Substitutions in a minibinder against an archaeal Nudix hydrolase domain-containing protein

Target sequence: MHRVVSKVMIVNSDNHVLMAKVSRGFFTGYWTLPGGFVDYGEHPREAAVREAMEELGVDIAIDDPKGETGDAFGENDGAIIREEVFNDDGINWVSFTYRCKGEFRDDELIPKNDEIEEARWFTKSEALKVAVSIFDIEAIQKSL

Starting binder, 67 residues: SQEEKKKAALEALKIVYITGLELEEEIDPDSEEGKKLKKLLHALAEIYKAIIAGDFEKAEKLIKELL

The site on the target combined a strand surface (R3, E84, F86, D88, I91, W93), a loop bearing F26 and F27 with Y30 nearby, and a stretch of helix and loop from L128 to E138. The binder faced it with two helices and their connecting loop. All structures and binding effects described here were computed, not measured. Each candidate was made from the best design so far, and every substitution was in the binder.

1. With Y17→K/L41→T/Y48→W applied, predicted binding to the target was greatly reduced. Binder Y17 had rested against target F27, S133 and I134, binder L41 against F27, and binder Y48 against I134 and I137. The candidate could not be placed reliably, so its new contacts were unknown. Putting polar side chains against a nonpolar surface was a plausible cause, though no single substitution could be blamed.

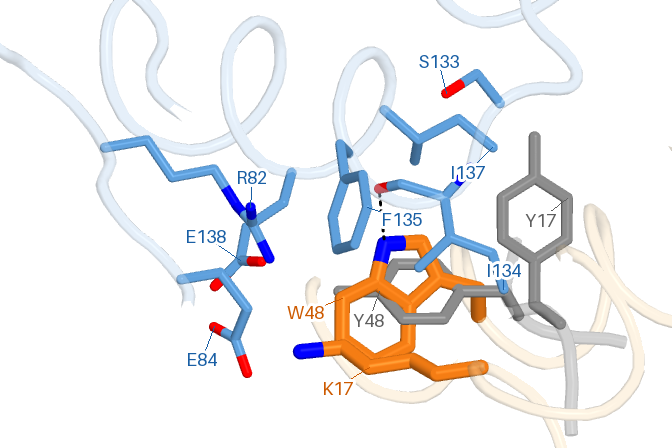
Y17→K and Y48→W near target S133, I134 and I137, with old side chains gray, new ones orange and target residues blue. In every panel, a dashed line is a polar contact in that particular model; a bond that most other predictions lack is treated as absent in the text.

2. Relative to the starting design, I18→V/L44→V/A45→Q was predicted to bind worse. Binder I18 had sat among target F86, I91, W93 and F135, but the pose shifted and V18 only grazed target I137. Binder Q45 traded alanine's contact with target V132 for I134 and a hydrogen bond to E138, while position 44 stayed marginal. The new hydrogen bond apparently did not make up for the lost packing.

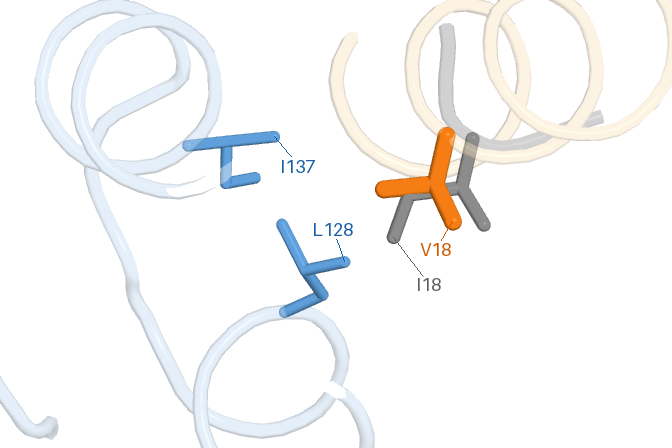
I18→V with target L128 and I137, the old binder overlaid on the new pose.

3. It seemed that L10→I/E11→K left predicted affinity higher. Binder E11 had been close to the like-charged target E84, whereas K11 formed a salt bridge with target D88. Neither residue at binder position 10 made a lasting contact, so the charge reversal was the likelier cause, although this candidate did not isolate it. Both substitutions were carried forward.

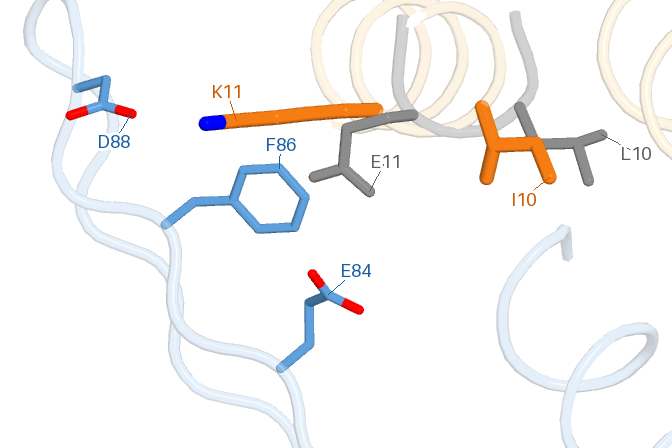
E11→K and L10→I with target E84, F86 and D88.

4. The binder with Y17→F/A45→E was a weaker predicted hit than the best design so far. Binder F17 kept the tyrosine's contacts with target F27, S133, I134 and F135, and binder E45 kept target V132 while adding I137. The contacts did not explain the decline. Losing the hydroxyl or placing a carboxylate against nonpolar side chains could each have been costly.

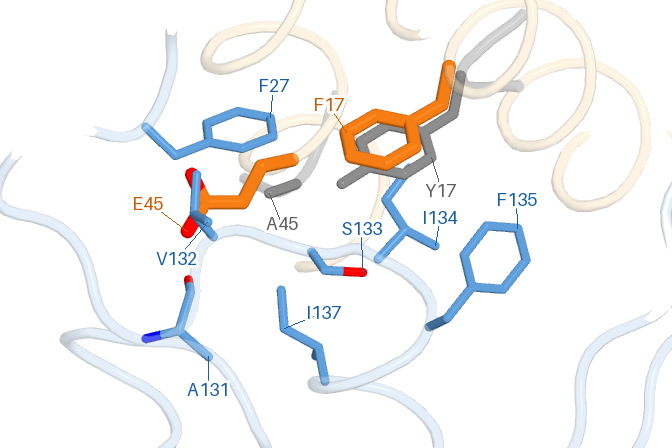
Y17→F and A45→E with target F27, V132, I134 and I137.

5. With Y17→D/I18→L applied, modelled binding was reduced. Binder D17 hydrogen-bonded to the backbone of target I134 but no longer reached F27. Binder L18 met target F86, W93 and F135, as isoleucine had. Some contacts formed elsewhere, but binder L21 lost target W93 and binder H42 lost target Y30. A short acidic side chain may have been a poor replacement for the ring.

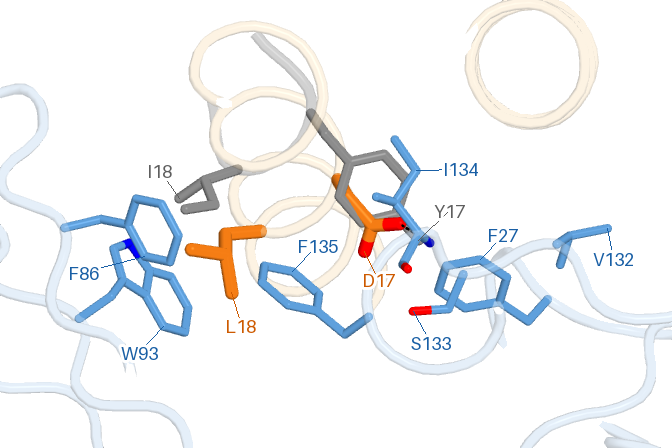
Y17→D and I18→L with target F27, F86, W93, I134 and F135.

6. Relative to the best design so far, K11→Q/Y48→M was expected to bind worse. The binder took a different pose, in which position 11 exchanged its salt bridge to target D88 for a hydrogen bond to the backbone of K129. Binder Y48 had lain against target I134, I137 and E138, while M48 merely brushed V132 and I137. Either loss might have unsettled the earlier pose.

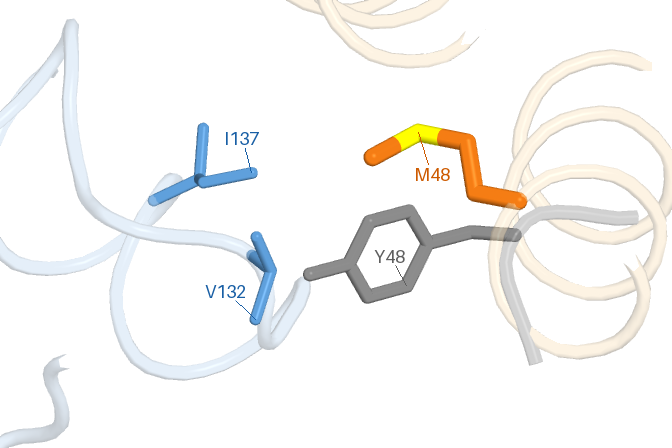
Y48→M with target V132 and I137, the old binder overlaid on the new pose.

7. It appeared that P29→I left computed affinity about where it was. In the binder's loop, I29 kept the proline's contact with target F26 and also reached G25. The added contact brought no evident benefit, and proline was retained.

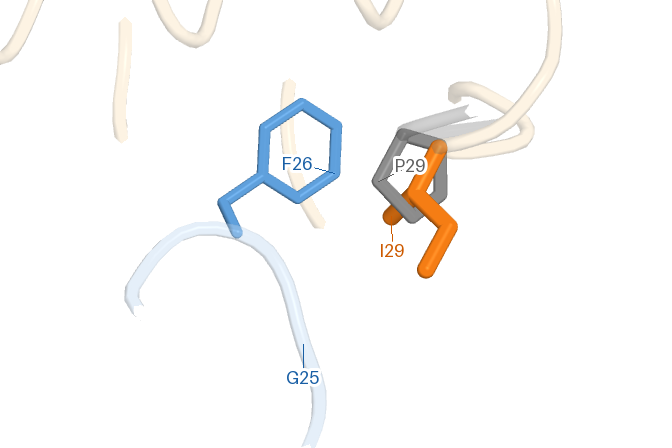
P29→I with target G25 and F26.

8. The binder with L37→V/K38→I/H42→A was predicted to be a hit comparable to the best design so far. Binder positions 37 and 38 still met target F26, and position 42 still met target Y30. Elsewhere, binder K14 lost target F86 and binder I27 lost target F26. This part of the second helix seemed tolerant of other side chains, but the substitutions were not kept.

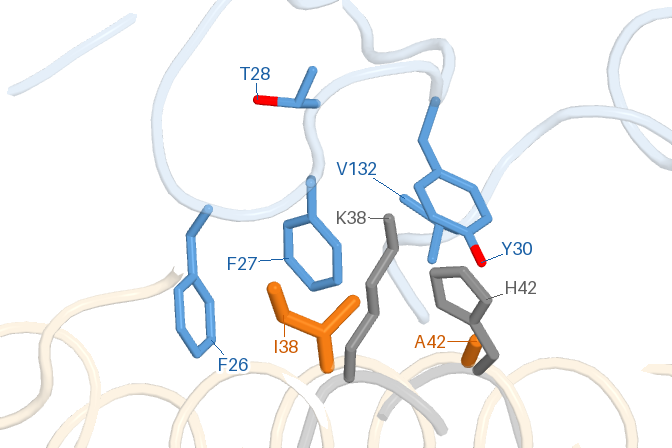
K38→I and H42→A with target F26, T28 and Y30.

9. With I18→M/K49→E/I52→D applied, predicted binding was reduced. Binder M18 added target I91 to its aromatic neighbours, and binder D52 hydrogen-bonded to target Q141, where isoleucine had packed. Binder E49 stayed against target I137 but lost the lysine's hydrogen bond to the L128 backbone, presumably because a carboxylate cannot donate one. Binder Y17 and L21 also lost target S133 and W93, respectively, so several causes were possible.

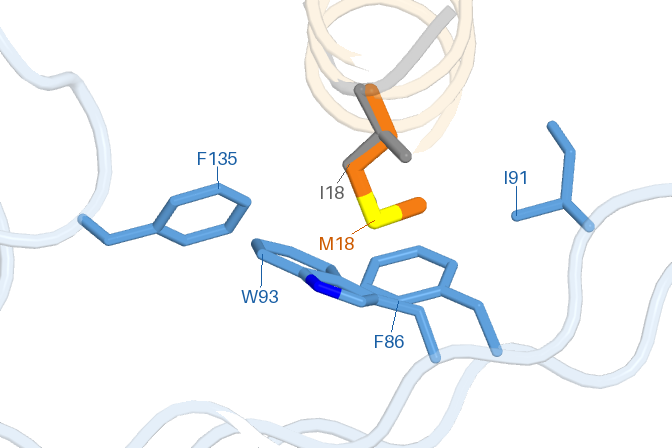
I18→M with target F86, I91, W93 and F135.

10. Relative to the best design so far, L21→I/E46→R/Y48→F was predicted to bind better. Binder I21 lay against target F27 and W93, as leucine had, and binder R46 came just within reach of target Y30. Binder F48 gave up the tyrosine's contacts with target I134, I137 and E138. Meanwhile, binder I10 and L13 settled onto target I134, and binder Y17 exchanged I134 for V132. This repacking of the first helix may have outweighed the losses, which included binder K14's salt bridge to target E138. All three substitutions were carried forward.

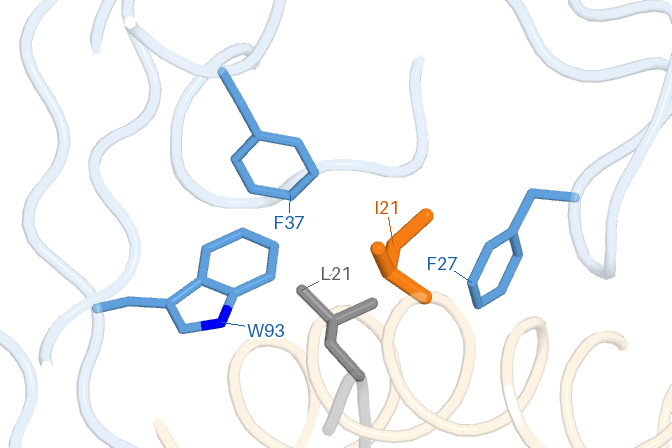
L21→I with target F27, F37 and W93.

11. It seemed that I21→A left modelled affinity far lower. Alanine hardly reached target F27 and W93, against which isoleucine had fitted. Hydrogen bonds from binder E22 to target W93 and from binder E24 to the target F26 backbone also disappeared. Position 21 appeared to need nonpolar bulk, both to meet the rings and to hold its neighbours in place.

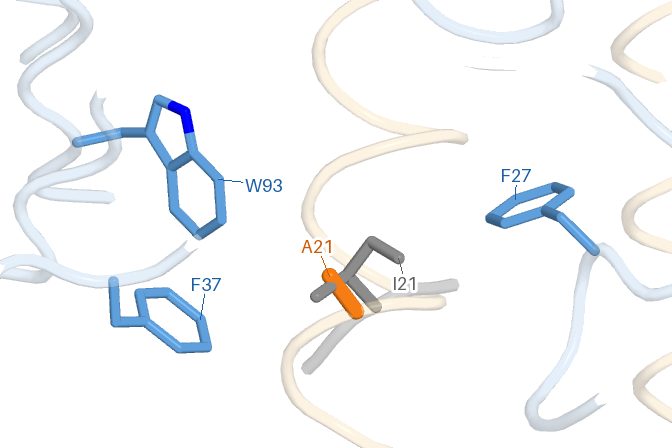
I21→A with target F27, F37 and W93.

12. The binder with K11→E was a weaker computed hit than the best design so far. Binder K11 had by then been only in light contact with target D88, yet with glutamate the pose changed and position 11 had no stable partner. This lone reversal supported the reading of candidate 3. Charges act at a distance, and target E84 and D88 probably disfavored another acid nearby.

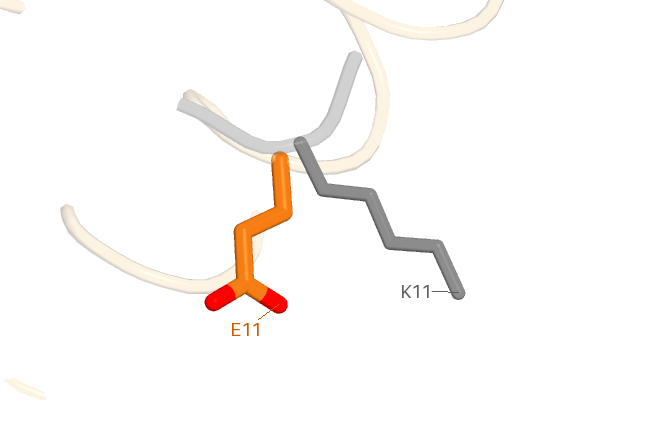
K11→E, the old binder overlaid on the new pose, with no target residue near enough to draw.

13. With E24→L/K49→Q applied, expected binding was reduced. Binder E24 had touched target G25 and F26 and hydrogen-bonded to the F26 backbone, while binder K49 had bonded to the backbone of target L128, K129 and A131. In the candidate's different pose, L24 had no persistent contact and Q49 only skimmed target F86. The backbone bonds may have helped set the binder's orientation, though their separate effects were not resolved.

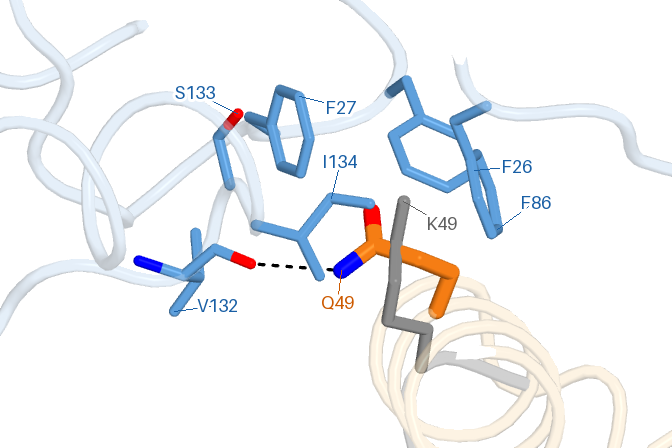
K49→Q with target F26, F27, F86 and V132, the old binder overlaid on the new pose.

14. Relative to the best design so far, I21→L was computed to bind worse. The pose changed, taking binder position 21 from target F27 and W93 to E138, Q141 and K142. Leucine had occupied the aromatic site in earlier designs, so it could fit there. In this background, however, the branching of isoleucine seemed to suit the site better, suggesting that it had contributed to candidate 10.

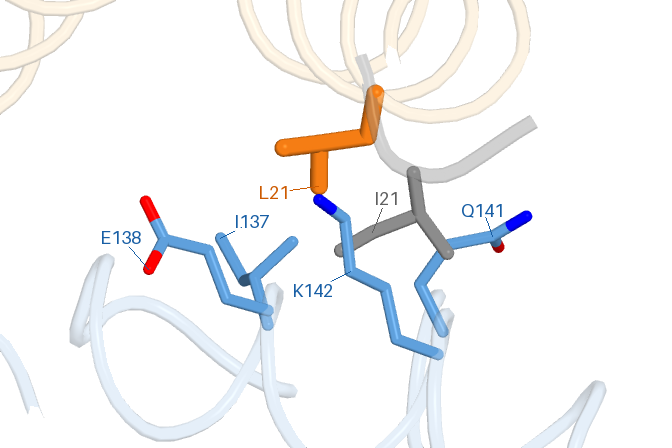
I21→L with target E138, Q141 and K142, the old binder overlaid on the new pose.

15. It appeared that I18→L/I27→N/G34→M left predicted affinity lower. Binder L18 kept target F86, W93 and F135 but lost I91. Binder N27 let go of target F26, while binder M34 lay against that ring more fully than glycine had. Despite other new contacts, binder I21 also lost target F27. Poorer packing at positions 18, 21 or 27 could have been responsible.

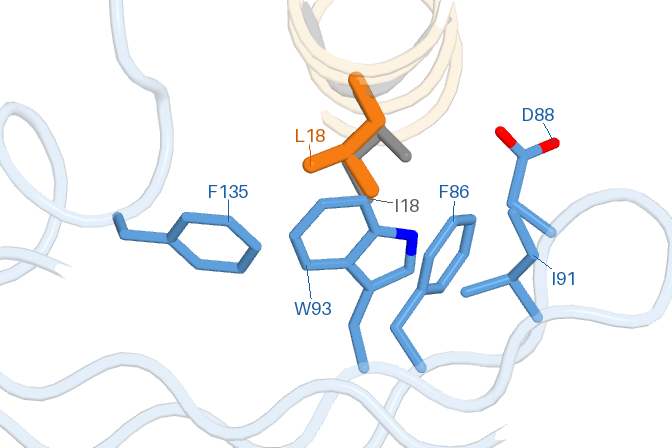
I18→L with target F86, I91, W93 and F135.

16. The binder with E22→L/E25→D was a far weaker predicted hit than the best design so far. Binder L22 replaced a hydrogen bond to target W93 with packing against R3 and W93, and binder D25 kept the salt bridge to target R3. Farther along the helix, binder I10, L13 and K14 all lost target I134, though Y17 regained it. The missing hydrogen bond or the shorter acid may have altered how the helix sat.

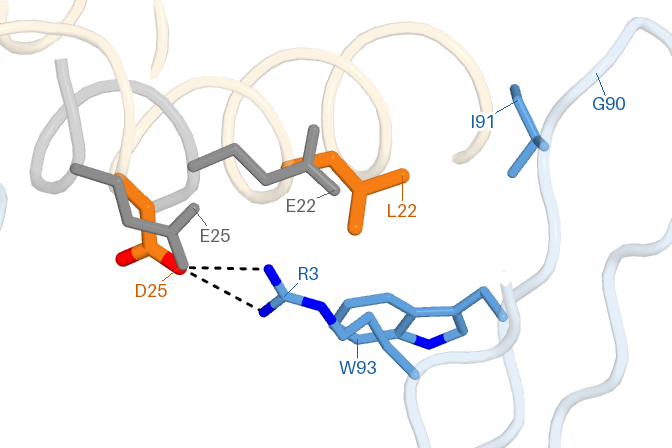
E22→L and E25→D with target R3, I91 and W93.

17. With A45→V applied, predicted binding was enhanced. Alanine had scarcely reached target Y30 and V132, and valine rested against both. Binder K11 and I15 gained contacts with target F86 and I91, respectively, and binder K38 gained a hydrogen bond to target T28. A little more nonpolar bulk probably filled a gap, consistent with the poorer results of candidates that included the longer, polar Q45 or E45. The substitution was kept.

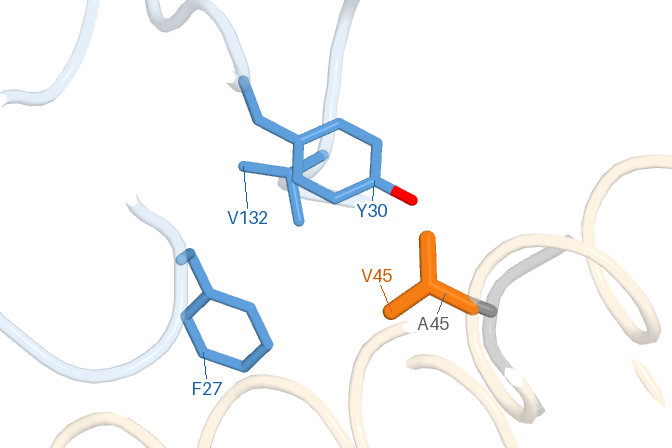
A45→V with target F27, Y30 and V132.

Candidate 17 was the best design overall, differing from the start by L10→I/E11→K/L21→I/A45→V/E46→R/Y48→F. It was predicted to bind far better than the starting design, and its interface was modelled with confidence.

Final binder: SQEEKKKAAIKALKIVYITGIELEEEIDPDSEEGKKLKKLLHALVRIFKAIIAGDFEKAEKLIKELL

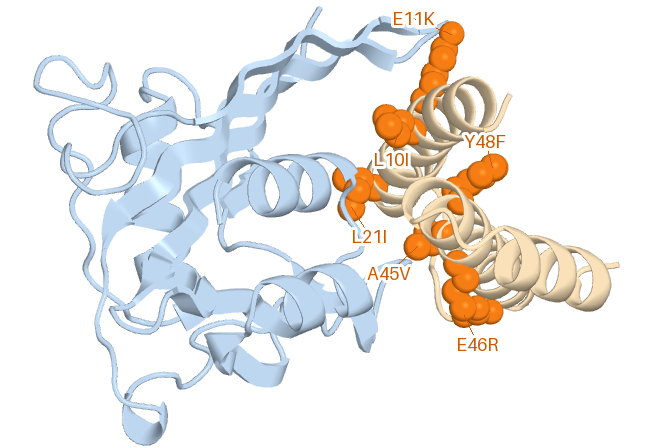
The whole final complex, with the target pale blue, the binder pale orange and side chains that differ from the start as orange spheres.

The predictions favored a first helix that laid nonpolar side chains across the target's aromatic surface, with binder I21 against target F27, F37 and W93, binder I18 among target F86, I91, W93 and F135, and binder Y17 against target F27, W93, V132 and S133. Binder I10 and L13 covered target I134. Single substitutions gave the clearest preferences: isoleucine over leucine or alanine at 21, valine over alanine at 45, and lysine over glutamate at 11, near the target's acidic E84 and D88. Support for Y17 and I18 came only from combined substitutions.

Around that core, the favored designs kept polar links from binder K14 to target E84, E22 to target W93, E25 to target R3, and E24 and K49 to the target backbone, although none was tested alone. Binder positions 29, 37, 38 and 42, around target F26 and Y30, tolerated the nonpolar replacements tried. The predictions argued against shrinking position 21 or placing an acid at 11 and, less directly, against charged residues at 17, long polar residues at 45, and giving up the hydrogen bonds at 22, 24 and 49.